The target is host attachment protein from the Patescibacteria group, possibly a single domain of it: MKIPEPLHSYDKATLLVMTDSEHAKPFLLKDRDITPLEEINIDFPPKDNEDWREADTMTPGGIHSAHTEEKLDTEKVRRFSQMLANMLQTLLQDGVYEELILTVPHEHVNEFVEALHNDVRARLTMTIPKLLTKEPLLEILERVQKEA

The starting nanobody, numbered sequentially rather than by an antibody scheme: QVQLVESGGGSVQAGGSLRLSCAASGQTSNIVMMGWFRQAPGKEREGVAALDTILDRTYYADSVKGRFTVSLDNAKNTVYLQMNSLKPEDTALYYCAALALTLTETNTFKLFGYWGQGTQVTVSA

Every structure and binding effect described here is predicted by computation, not measured.

## Variant 1: late CDR3

K110→R/L111→F/G113→K scores below the starting design, which remains the current lead. Binder L111 originally rests against target P46, while K110 and G113 only graze the target. The variant has no reliable pose, so its new contacts are unknown. The larger side chains may crowd the interface, but no single edit can be blamed.

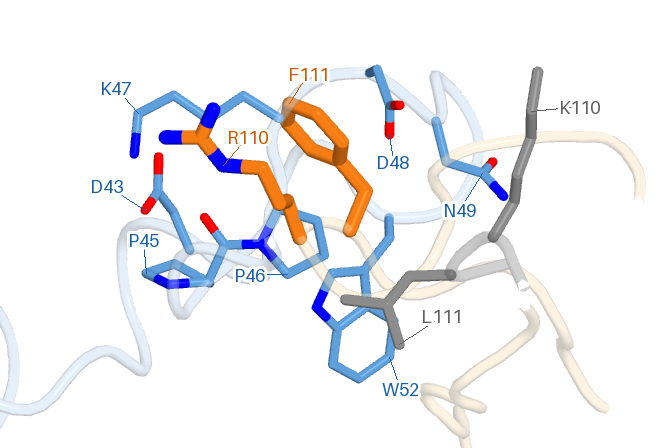
L111→F and K110→R laid onto the earlier pose near target P46, N49 and W52, with old side chains gray, new ones orange and target residues blue. Only one of the repeated predictions is pictured each time, with dashes for its possible hydrogen bonds; the text follows the consensus of the predictions, so the two can differ.

## Variant 2: position 101

L101→D, in CDR3, scores below the current lead. The leucine sits on a hydrophobic patch formed by target I42, M83 and M87. Aspartate yields no dependable pose, probably because burying its charge there would strip away water without supplying a polar partner.

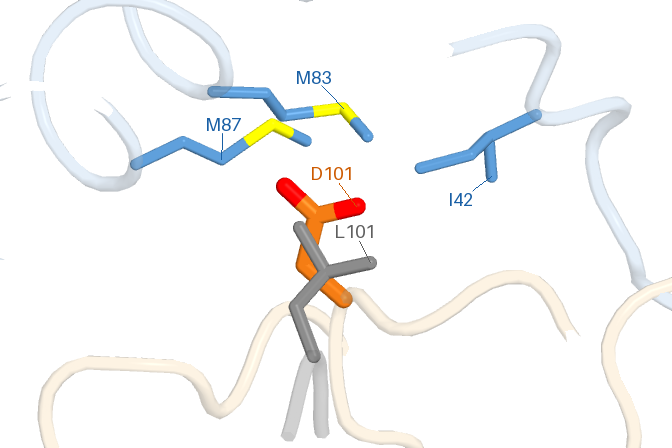
L101→D laid onto the earlier pose, beside target I42, M83 and M87.

## Variant 3: positions 97 and 103

With A97→I/L103→M in CDR3, the design scores below the current lead. Binder A97 touches target W52, and binder L103 touches target L91. Both edits stay hydrophobic, yet the placement becomes uncertain. Shape may be the problem, with isoleucine too bulky beside the tryptophan, though neither edit is tested alone.

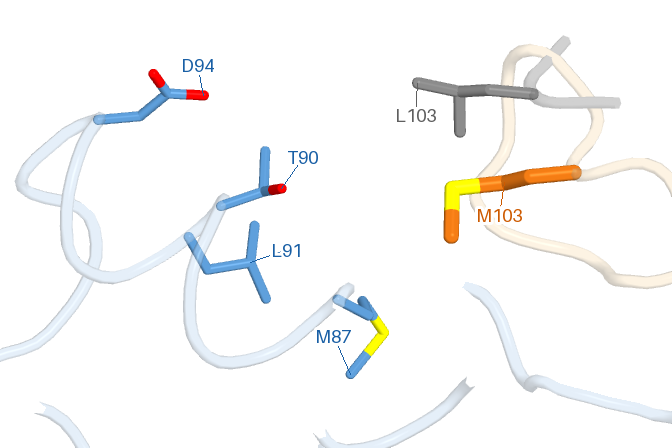
L103→M near target M87, T90, L91 and D94.

## Variant 4: positions 29, 107 and 109

S29→R/N107→R/F109→S scores below the current lead. Binder S29 and N107 make only glancing contact, whereas F109 in CDR3 lies against target M87, T90 and L91. No trustworthy pose emerges. Losing the ring that covers this largely nonpolar surface is a plausible cause, although the arginines may contribute.

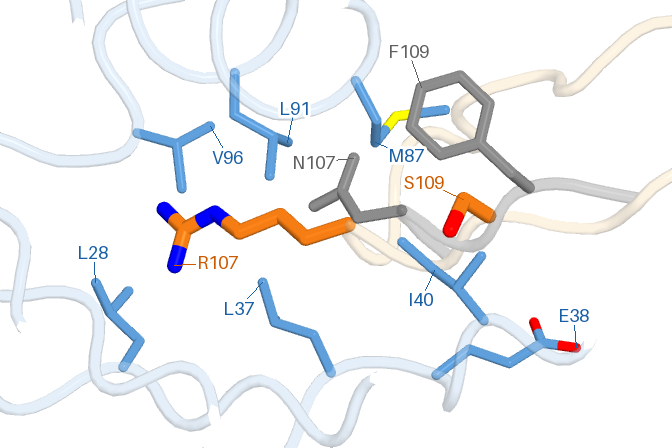
F109→S and N107→R near target L37, I40, M87 and L91.

## Variant 5: both ends of CDR3

The combination A98→V/L99→M/G113→N scores below the current lead. Binder L99 nestles against target P46 and W52, while A98 and G113 hardly reach the target. Flexible methionine might fill the leucine's place less well, but with simultaneous edits and no settled pose, that is conjecture.

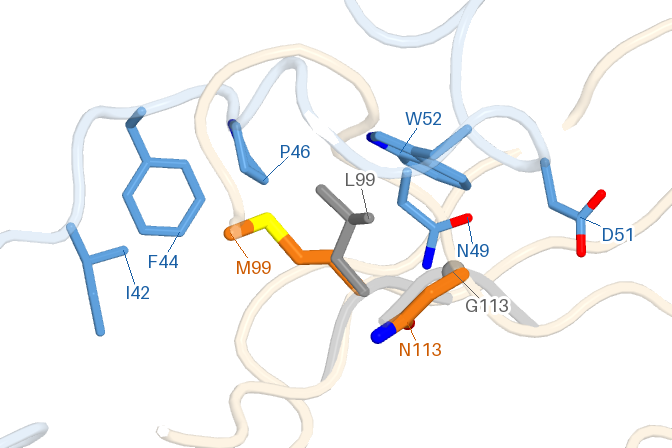
L99→M and G113→N laid onto the earlier pose, near target P46, N49, D51 and W52.

## Variant 6: positions 29 and 54

S29→L/I54→E scores below the current lead. Binder S29 only brushes target N86, but I54 in CDR2 leans on R79, Q82 and M83 of a target helix. Glutamate could in principle pair with that arginine, yet no convincing pose results. The site may need isoleucine's nonpolar bulk, though the two edits cannot be separated.

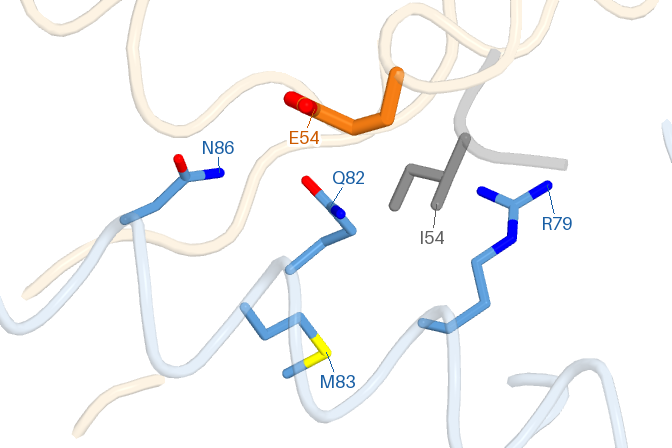
I54→E beside target R79, Q82, M83 and N86.

## Variant 7: position 55

On its own, L55→Y in CDR2 scores below the current lead. The leucine lies along target R78 and R79, whose side chains offer nonpolar stems beneath their charged tips. Tyrosine leaves the pose unresolved, suggesting that a long, rigid ring fits this surface poorly.

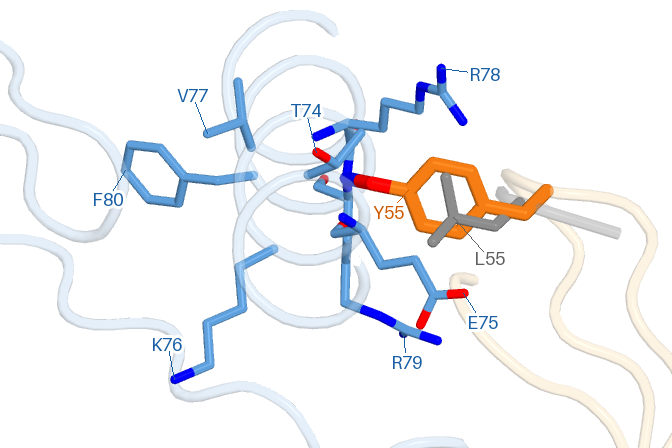
L55→Y beside target E75, R78 and R79.

## Variant 8: position 30

The CDR1 edit N30→W scores below the current lead. The asparagine forms a hydrogen bond with target T90, and with tryptophan the nanobody cannot be placed reliably. A compact polar side chain seems to suit this spot better than a large aromatic one.

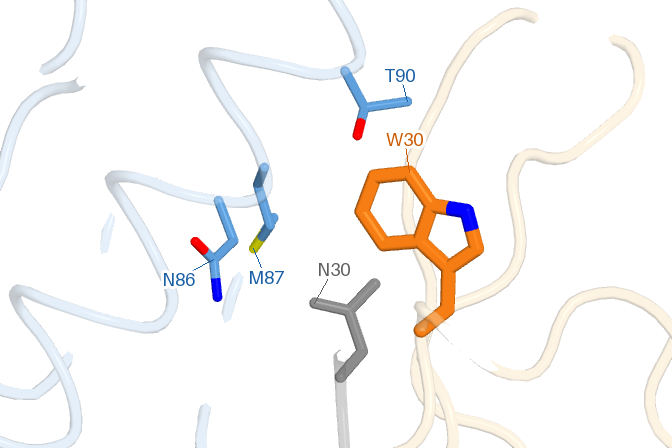
N30→W near target N86, M87 and T90.

## Variant 9: CDR1 with CDR2

S29→T/V32→A/L55→Y scores below the current lead, which is still the starting design. Alanine trims binder V32, which touches target F44, and tyrosine again replaces the leucine against target R78 and R79. The pose is uncertain. Since L55→Y is already unfavorable alone, the result says little about its companions.

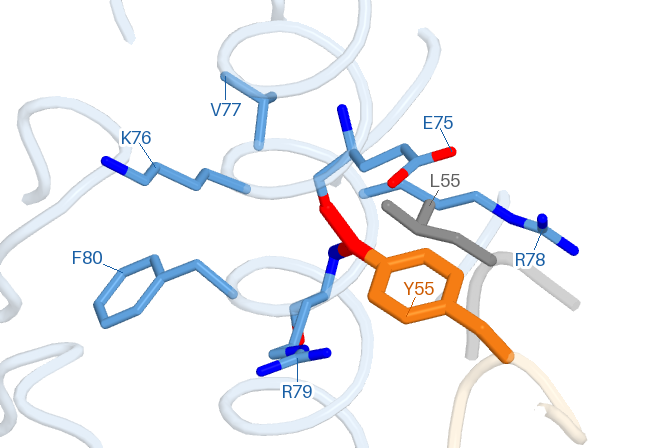
L55→Y alongside target residues E75 to F80.

## Variant 10: position 59

Y59→V, in CDR2, scores above the current lead and is carried forward. Both side chains touch target I63, but the pose shifts: the backbone of binder S29 gains a hydrogen bond to target N86, and binder L103 leaves target L91. The local contact does not explain the gain; the smaller residue may let the whole nanobody settle differently.

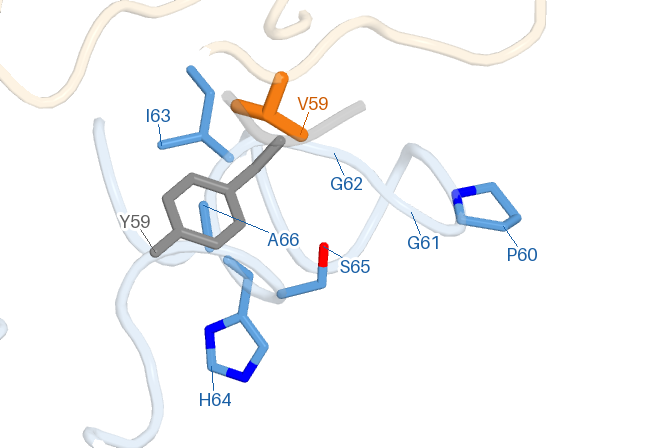
Y59→V beside target P60 to A66, including I63.

## Variant 11: positions 29 and 113

Adding S29→T/G113→S gives a design that scores above the current lead, and both edits are kept. Binder T29 retains the backbone hydrogen bond to target N86. Where glycine scarcely met target N49 and W52, binder S113 hydrogen-bonds to both, a role suited to a small hydroxyl-bearing residue.

Backbone hydrogen bonds also appear elsewhere, joining binder G47, T58 and Y60 to target E54, G61 and T59, respectively. The serine looks the likelier contributor, but it is never tested alone.

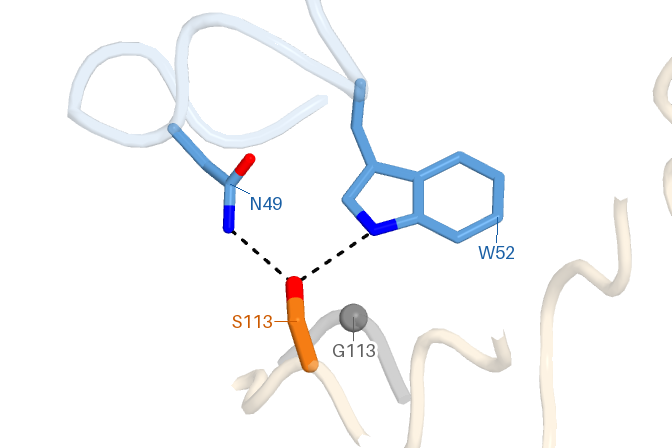
G113→S with target N49 and W52.

## Variant 12: position 98

A98→V, in CDR3, scores about level with the current lead and is not kept. Either residue merely skims target W52, so the added bulk appears to buy no packing. Binder T29 loses its backbone hydrogen bond to target N86 with little apparent cost.

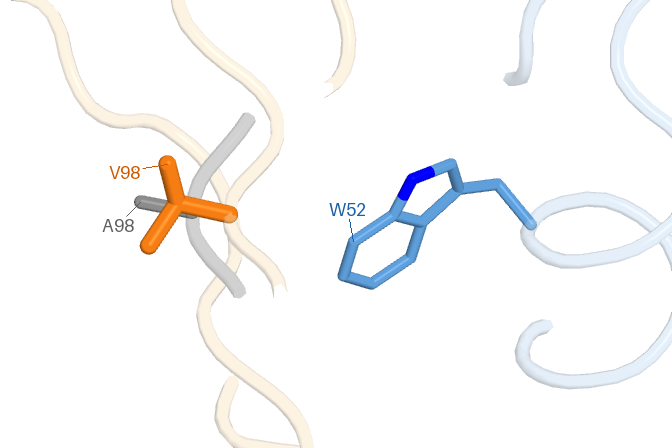
A98→V near target W52.

## Variant 13: all three CDRs

V32→E/V59→Y/T104→G scores far below the current lead. Beforehand, binder V32 touches target M83, and binder V59 rests on target M58 and T59. The variant adopts a different pose. Its E32 forms salt bridges with target R78 and R79 but sits near the like-charged target E75, while its Y59 meets target P45, W52, R53 and E54. Binder position 104 goes from no steady contact to a marginal one.

New salt bridges evidently need not mean stronger predicted binding. Abandoning the earlier arrangement probably costs more than they return, though which edit drives the move is unclear.

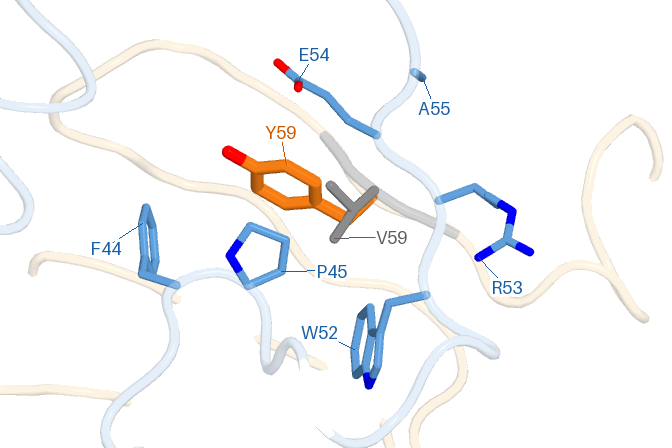
V59→Y, with the old binder laid onto the new pose, near target P45, W52, R53 and E54.

## Variant 14: position 33

The single CDR1 edit M33→V scores far below the current lead. Methionine lies against the aromatic target residues F44 and W52, and valine gives no credible pose. The shorter, branched side chain probably cannot reach and conform to both rings.

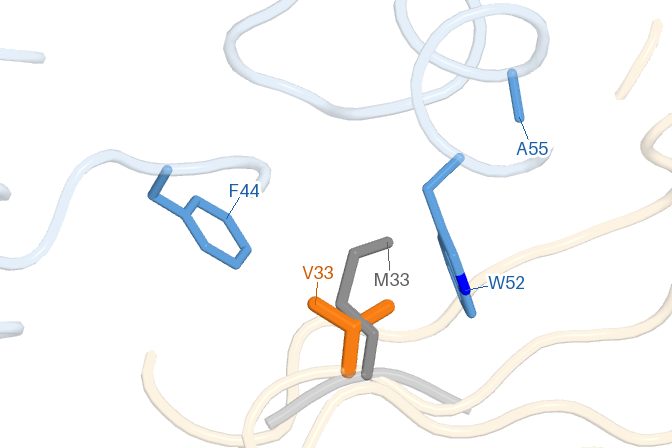
M33→V beside target F44, W52 and A55.

## Variant 15: positions 29, 30 and 59

T29→I/N30→D/V59→I scores above the current lead, and all three edits are kept. Binder I29 exchanges a backbone hydrogen bond for packing against target N86 and T90. Binder D30 touches and hydrogen-bonds to target N86, where asparagine bonded to target T90. Binder I59 stays on target M58 and T59.

Elsewhere, binder F37 and F109 gain contact with target A55 and I40, respectively, while binder G47, L101 and T108 lose theirs with target E54, I42 and E38. A closer fit of CDR1 to the target helix may explain the gain, but no edit is isolated.

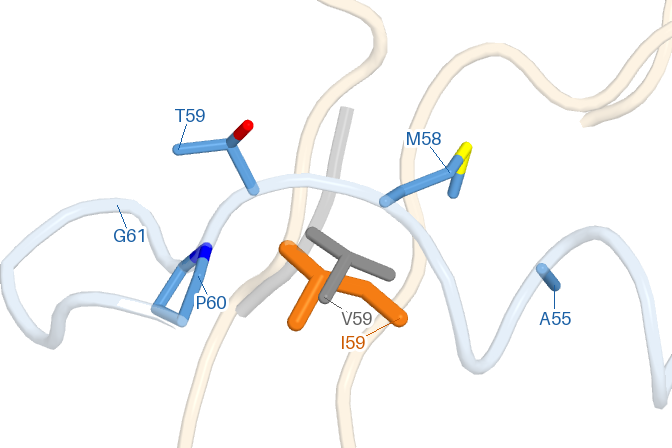
V59→I near target M58, T59, P60 and G61.

## What the predictions favor

The best design overall carries S29→I/N30→D/Y59→I/G113→S, scores far above the start and has a confidently predicted interface: QVQLVESGGGSVQAGGSLRLSCAASGQTIDIVMMGWFRQAPGKEREGVAALDTILDRTIYADSVKGRFTVSLDNAKNTVYLQMNSLKPEDTALYYCAALALTLTETNTFKLFSYWGQGTQVTVSA

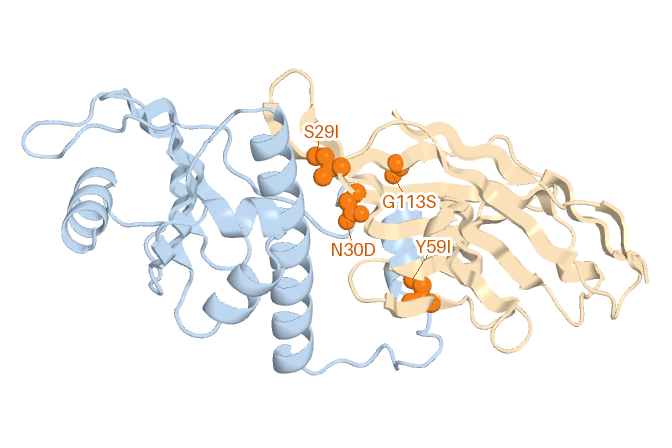
The whole final complex, with the target pale blue, the binder pale orange and side chains that differ from the start as orange spheres.

The predictions favor a hydrophobic center. Binder M33 and L99 cover target F44 and W52, binder L101 meets target M83 and M87, and binder F109 meets target I40, M87 and L91. Single edits support a long, flexible side chain at binder position 33 and a nonpolar one at 101. In CDR2, aliphatic I54 and L55 lie along the helix around target R79, while binder D52 and R57, never edited, form salt bridges with target R79 and E75.

Around that center, the favored binder residues are modest in size: a branched aliphatic at 59 and, on evidence from combined edits only, isoleucine at 29 and small hydrogen-bonding residues at 30 and 113. The predictions argue against shortening binder M33, putting aspartate at 101, or placing large aromatics at 30, 55 or 59. Less certainly, they also disfavor glutamate at binder positions 32 and 54 and removal of the ring at 109.